# Fitting a nanobody to a Vibrio owensii peptidoglycan-binding protein

This site on a peptidoglycan-binding domain-containing protein from Vibrio owensii poses a problem of mixed chemistry. Its helices place leucine, valine and tyrosine among glutamates, and its loops add charges of both signs. A binder has to cover the nonpolar surface without leaving polar groups buried and unpaired.

Nothing here is measured in a lab: both the structures and the mutation effects are computed predictions.

Target: AMGNEIERATLSVGSRGDDVRELQLALNISPDGVFGSGDTLPALIEYQRDHKLTPDGVCGTSTWRSIECEVYGL

Starting nanobody: QVQLVESGGGLVQPGGSLRLSCAASGFLSSHRAMSWVRQAPGEGFEWVSSITGTGRTYDGDSAKGRFTTSRDDAKNTLYLQMSNLQPEDTGVYYCATGRSLVTISRYDSWGQGTQVTVSS

Predicted starting complex, target first:
Amino acid sequence: AMGNEIERATLSVGSRGDDVRELQLALNISPDGVFGSGDTLPALIEYQRDHKLTPDGVCGTSTWRSIECEVYGL
Amino acid sequence: QVQLVESGGGLVQPGGSLRLSCAASGFLSSHRAMSWVRQAPGEGFEWVSSITGTGRTYDGDSAKGRFTTSRDDAKNTLYLQMSNLQPEDTGVYYCATGRSLVTISRYDSWGQGTQVTVSS
Repeated sequence: AMGNEIERATLSVGSRGDDVRELQLALNISPDGVFGSGDTLPALIEYQRDHKLTPDGVCGTSTWRSIECEVYGL
Repeated sequence: QVQLVESGGGLVQPGGSLRLSCAASGFLSSHRAMSWVRQAPGEGFEWVSSITGTGRTYDGDSAKGRFTTSRDDAKNTLYLQMSNLQPEDTGVYYCATGRSLVTISRYDSWGQGTQVTVSS
């Protein structure tokens, strides 16, 4: 059966690659594809707080769903 | 349901310009992010650019410095202003939207495409 959840990589400090670049673009920060603690982590935590998510610095299913709704307009 | 209709393609000489339009309808949100994608004859899809609901744009390597992406929210229309066109820009240009700014495989709504031909 088809589920409604979106299958995306869970991202955190140390993650690299195109999914990180996608997140960085959504957070309006430099999209270098490296999830570091200097800019990506604080930007993600700020986003999570602003959208009433757990501000744990981990871009999992709930954070991706929020980005799709709020940033991509889905 | 989302419907996207591209227009404005045509035949142009190298160095020329074209402006493509994408009329969009069926969005639940007026802030839907949208993208341009192209496909050259015999090739796969290439991401060209994206624009968010707030008007921020992101350009692929092929667009950087030559193409400008914009939107008119009142008309629900996406635009691609192309300049200094070259033969390698020939292809079908699509507007698309979905669960990504830049990952083509996550786009779920596509227009029919408009042909751009740059004759050498």

Numbering runs sequentially along each chain, with no antibody scheme. Each design is built on and compared with the parent, meaning the best design so far.

## 1. G98A/R99K

Modeling suggests that with G98A/R99K the binder retains its affinity, so the parent stays. In CDR3, Lys99 does what arginine did, lying against target Ile6 and Leu74 and making a backbone hydrogen bond to Arg8. Position 98 only grazes the target as either glycine or alanine. Both changes appear conservative enough to be tolerated.

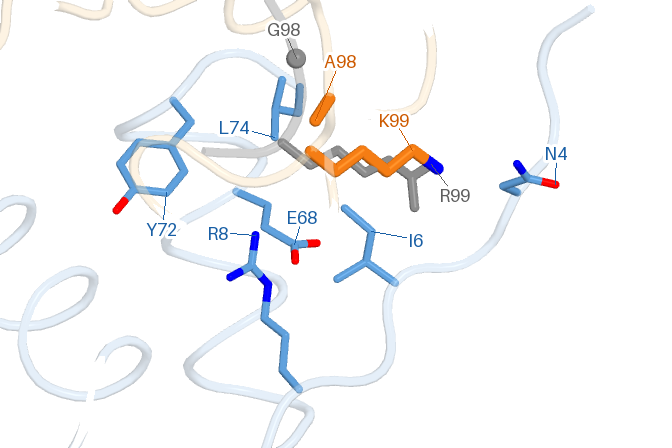
G98A/R99K near target Ile6, Arg8 and Leu74, with old side chains gray, new ones orange and target residues blue. Here and below, any dashes link polar atoms that lie close in one sampled model; a bond that most other predictions lack is treated as absent in the text.

## 2. V102A

There is reason to expect that V102A makes binding much stronger, and this design becomes the parent. CDR3 residue 102 gives up its contact with target Leu25 but keeps its backbone hydrogen bond to Glu22. Binder Thr103 adds a backbone bond to that glutamate as Ser100 loses its own bond, and Leu101 reaches target Val71. The smaller side chain probably lets the loop settle better against the helices.

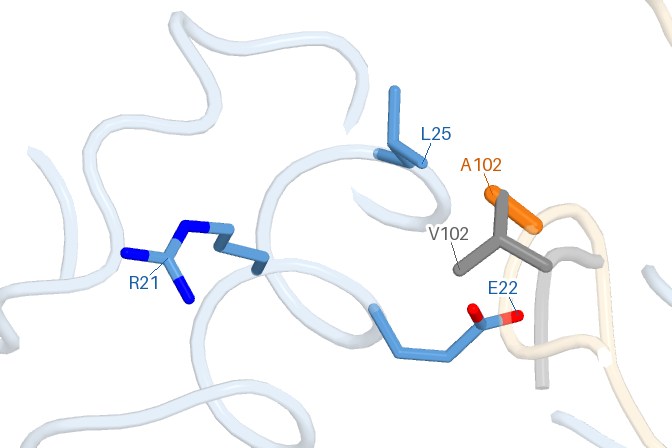
V102A beside target Arg21, Glu22 and Leu25.

## 3. R32K/G98Y

According to the prediction, the R32K/G98Y variant binds far worse than the parent. Arg32 in CDR1 had rested on target Leu74, with binder Gly98 skimming Tyr72 and Leu74. The variant cannot be placed reliably, so its contacts are unknown. Tyrosine may overfill the space at 98, but the two mutations are not separated here.

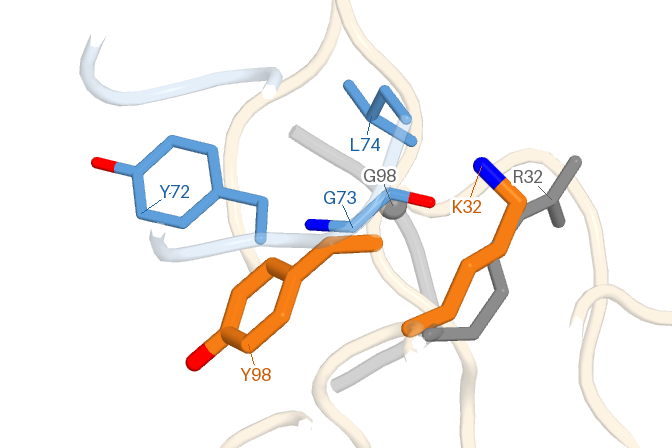
R32K/G98Y laid onto the parent's pose, near target Tyr72, Gly73 and Leu74.

## 4. R99L

With R99L, modeling suggests a large loss of affinity. Binder Arg99 forms a salt bridge with target Glu68 and touches Leu74, although it sits near the like-charged Arg8. Leucine trades these for nonpolar contact with target Ile6 and Tyr72, keeping the backbone bond to Arg8. Binder Arg32 also comes off Leu74. In this parent, the new packing apparently fails to repay the losses.

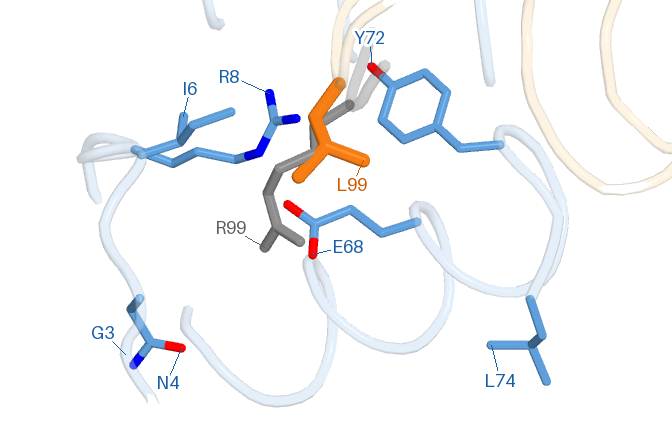
R99L among target Ile6, Arg8, Glu68, Tyr72 and Leu74.

## 5. R106K

R106K is expected to weaken binding. Like the CDR3 arginine it replaces, lysine contacts target Ile6 and Arg8 and pairs with Asp19, but it misses the hydrogen bond to the Glu7 backbone. In this pose, arginine's broad guanidinium group may serve Asp19 and Glu7 together more easily than a single amine can.

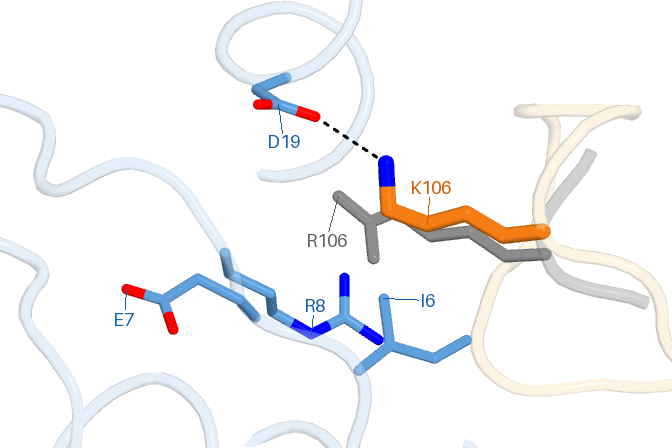
R106K with target Ile6, Glu7, Arg8 and Asp19.

## 6. L101N

The L101N variant is predicted to bind far worse than the parent. Leu101 in CDR3 nestles among target Leu25, Val71 and Tyr72 while its backbone bonds to Glu22. With asparagine, no trustworthy binding arrangement emerges. The two side chains are similar in size, so the likely trouble is a polar amide facing a hydrophobic patch.

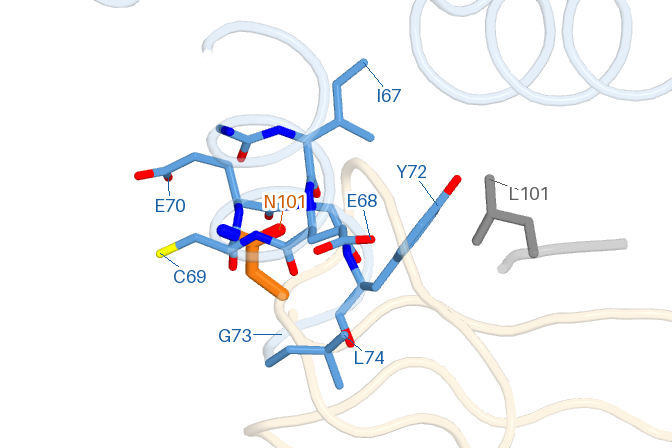
L101N laid onto the parent's pose, with the target stretch from Ser66 to Leu74.

## 7. L101F

Modeling suggests that L101F costs the binder a great deal of affinity. Phenylalanine meets the same target residues as leucine (Leu25, Val71 and Tyr72) and keeps the backbone bond to Glu22, so the contacts do not explain the drop. A larger, flat ring may simply fit less well than a branched aliphatic chain.

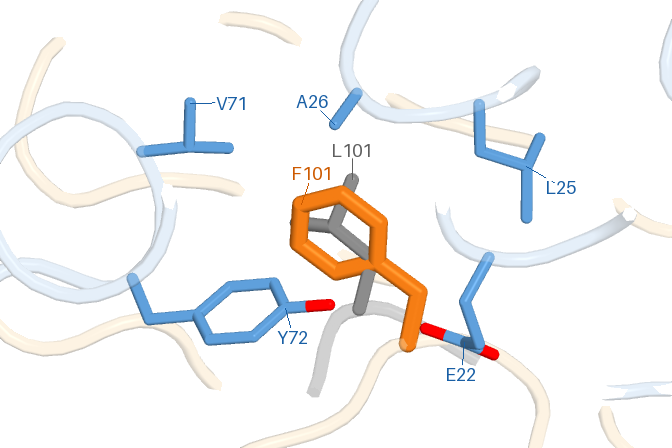
L101F against target Glu22, Leu25, Val71 and Tyr72.

## 8. L101N/A102I

There is reason to expect much weaker binding from L101N/A102I. In the parent, both CDR3 positions hold target Glu22 through their backbones, whereas the variant has no dependable placement. L101N alone already does this, so we learn little about isoleucine at 102.

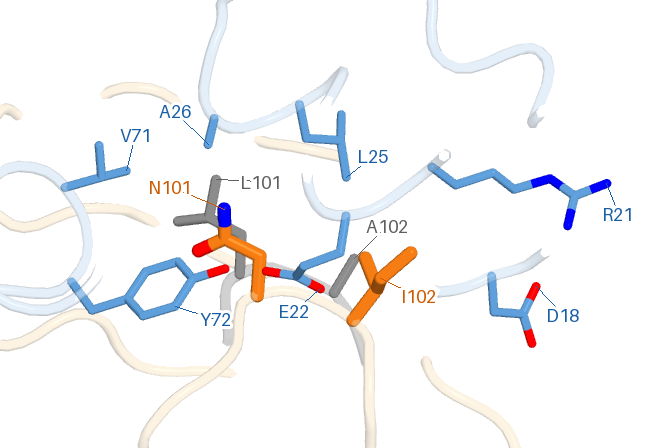
L101N/A102I near target Glu22, Leu25, Val71 and Tyr72.

## 9. R32M/R56P/R99H

The prediction puts R32M/R56P/R99H far below the parent. In CDR2, Arg56 had hydrogen-bonded to and leaned on target Asn28, while proline, which has no donor, makes no lasting contact. Binder Met32 only brushes target Leu74, and His99 loses both the Glu68 salt bridge and the backbone bond to Arg8. All three loops lose contacts, so no single mutation can be blamed.

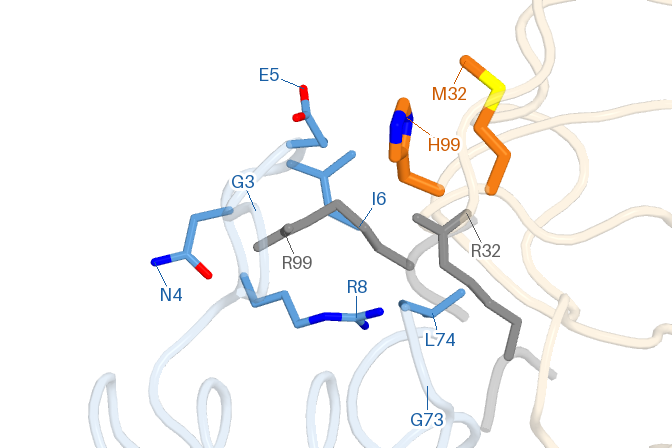
R32M and R99H near target Ile6, Arg8 and Leu74.

## 10. A33L

Modeling suggests that affinity falls sharply with A33L. This CDR1 residue keeps its packing and its backbone-to-backbone hydrogen bond with target Tyr72. Elsewhere, despite some new contacts, binder Leu101 leaves Tyr72 and Arg56 leaves target Asn28. The extra bulk plausibly shifts the neighboring loops out of position.

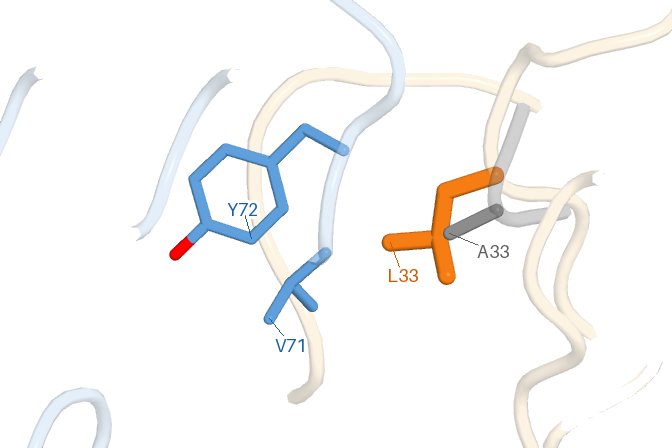
A33L beside target Val71 and Tyr72.

## 11. R32H/Y58I/G98Y

R32H/Y58I/G98Y is expected to make binding far weaker. In the parent, Arg32 covers target Leu74, Tyr58 in CDR2 covers target Leu25, and Gly98 is scarcely in contact. The variant yields no reliable complex. Both designs containing Tyr98 end this way, which casts suspicion on it without isolating it.

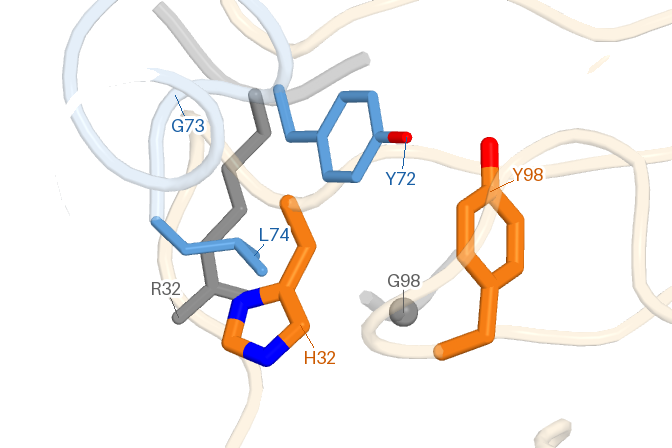
R32H and G98Y near target Tyr72, Gly73 and Leu74.

## 12. S100G

According to the prediction, S100G binds about as well as the parent, which is kept. Serine at this CDR3 position makes only glancing contact with target Glu22 and Tyr72, and glycine does much the same. The hydroxyl seems to contribute little in this pose.

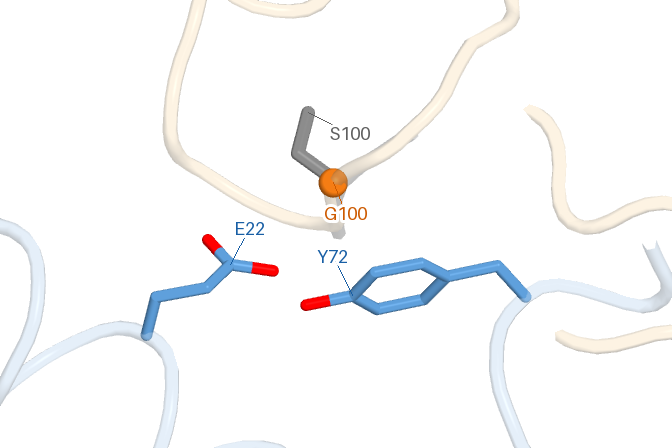
S100G with target Glu22 and Tyr72.

## 13. R32K/R99L

Modeling suggests that with R32K/R99L the binder gains affinity, making this the new parent. Leu99 again lies against target Ile6 and Tyr72, giving up the Glu68 salt bridge but removing a positive charge near Arg8. Lys32 has no persistent contact. Instead, binder His31 takes over target Leu74 and hydrogen-bonds to the Tyr72 and Gly73 backbones, while binder Ala33 releases Tyr72.

This design differs from design 4 only by R32K, so the value of Leu99 depends on residue 32. Lysine may allow CDR1 to rearrange in a way that suits the leucine.

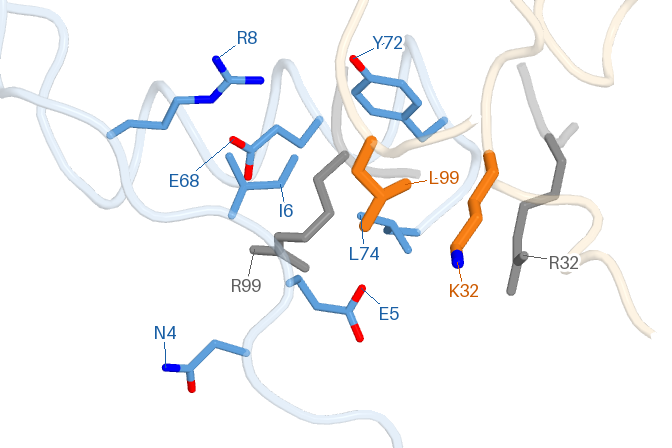
R32K/R99L among target Ile6, Arg8, Glu68, Tyr72 and Leu74.

## 14. S29P/L101F

There is reason to expect that S29P/L101F weakens binding greatly. CDR1 position 29 has no stable target contact before or after. Phe101 keeps leucine's hydrophobic partners but loses a backbone bond to target Tyr72, and binder His31 loses its bonds to Tyr72 and Gly73. Design 7 makes phenylalanine the likelier cause, though proline could also alter its loop.

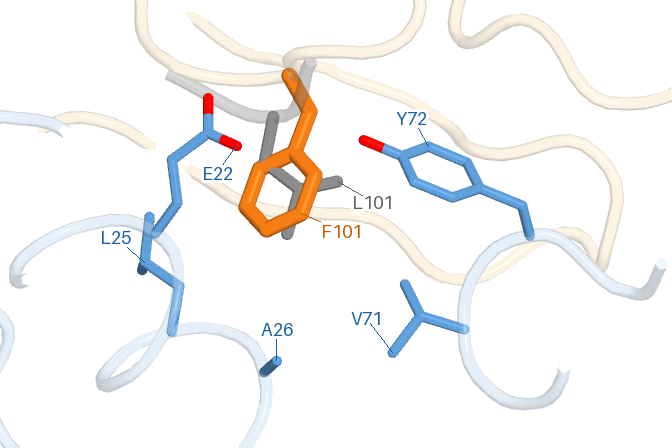
L101F near target Glu22, Leu25, Val71 and Tyr72.

## 15. L99R/S100G

The L99R/S100G variant is predicted to bind worse than the parent. Arg99 recovers the salt bridge with target Glu68, but returns a positive charge beside Arg8 and drops leucine's packing on Ile6 and Tyr72. In this parent, Ser100 hydrogen-bonds to target Glu22 and Tyr72, and glycine loses both bonds. Its earlier neutrality may therefore not carry over, and either mutation could contribute.

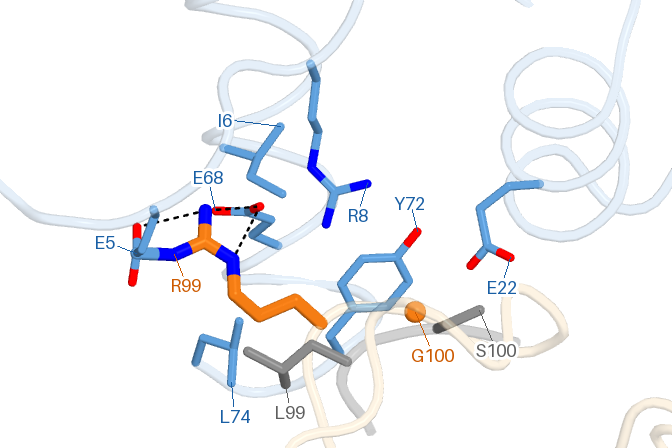
L99R/S100G with target Ile6, Arg8, Glu22, Glu68 and Tyr72.

## 16. S30P/Y58H/R106K

Modeling suggests a gain in affinity with S30P/Y58H/R106K, and all three mutations are carried forward. Where Tyr58 only rested on target Leu25, histidine also hydrogen-bonds to its backbone and contacts Asn28. Lys106 bonds to the target Glu7 backbone, which it missed in design 5, and touches Arg8, but lacks arginine's Asp19 salt bridge. CDR1 position 30 still makes no steady contact, while binder Ala33 regains target Tyr72 as His31 lets go. A compact polar ring at 58 is an appealing explanation, but no variant isolates it.

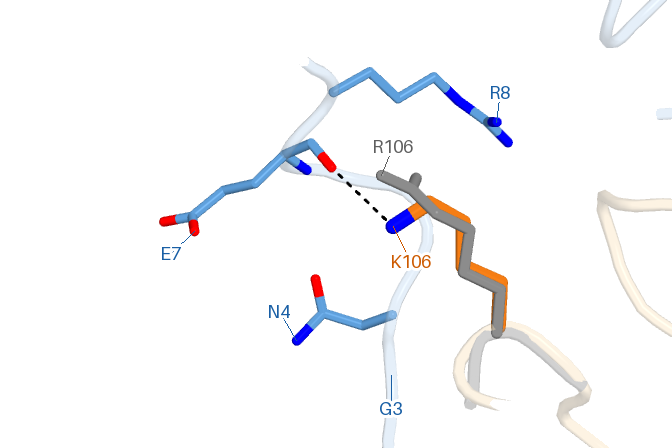
R106K near target Glu7 and Arg8, with the old binder laid onto the new pose.

## The resulting nanobody

Design 16 is the best overall. It carries S30P/R32K/Y58H/R99L/V102A/R106K, has a confidently modeled interface, and is predicted to bind far better than the starting nanobody.

Final sequence: QVQLVESGGGLVQPGGSLRLSCAASGFLSPHKAMSWVRQAPGEGFEWVSSITGTGRTHDGDSAKGRFTTSRDDAKNTLYLQMSNLQPEDTGVYYCATGLSLATISKYDSWGQGTQVTVSS

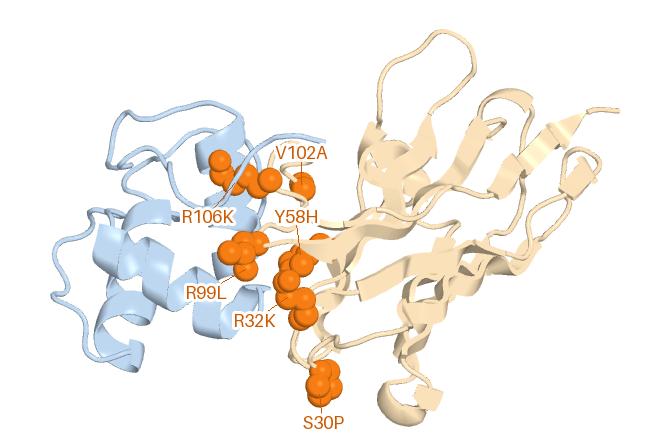
The whole final complex, with the target pale blue, the binder pale orange and side chains that differ from the start as orange spheres.

## What this target wants from a binder

The predictions favor a CDR3 that offers the backbone of residues 101 to 103 to target Glu22 and sets Leu101 against target Leu25 and Tyr72. Position 101 prefers leucine to either a polar amide or an aromatic ring. Next door, small is favored: V102A is the only single mutation giving a large predicted gain.

Around that core, a small Ala33 meets target Tyr72. Binder Arg56 and His58 supply hydrogen bonds to the target backbone around Leu25 and pack against Asn28. Framework Trp47 also covers Leu25, while binder Thr52 and Gly53 hold target Val71.

Other preferences depend on context. Leu99 is favored alongside Lys32 but not Arg32, and Lys106 is disfavored alone yet belongs to the best combination.

The predictions argue against added bulk at binder position 33 and against replacing Leu101. Tyr98 and Pro56 also look risky, although both appear only together with other mutations.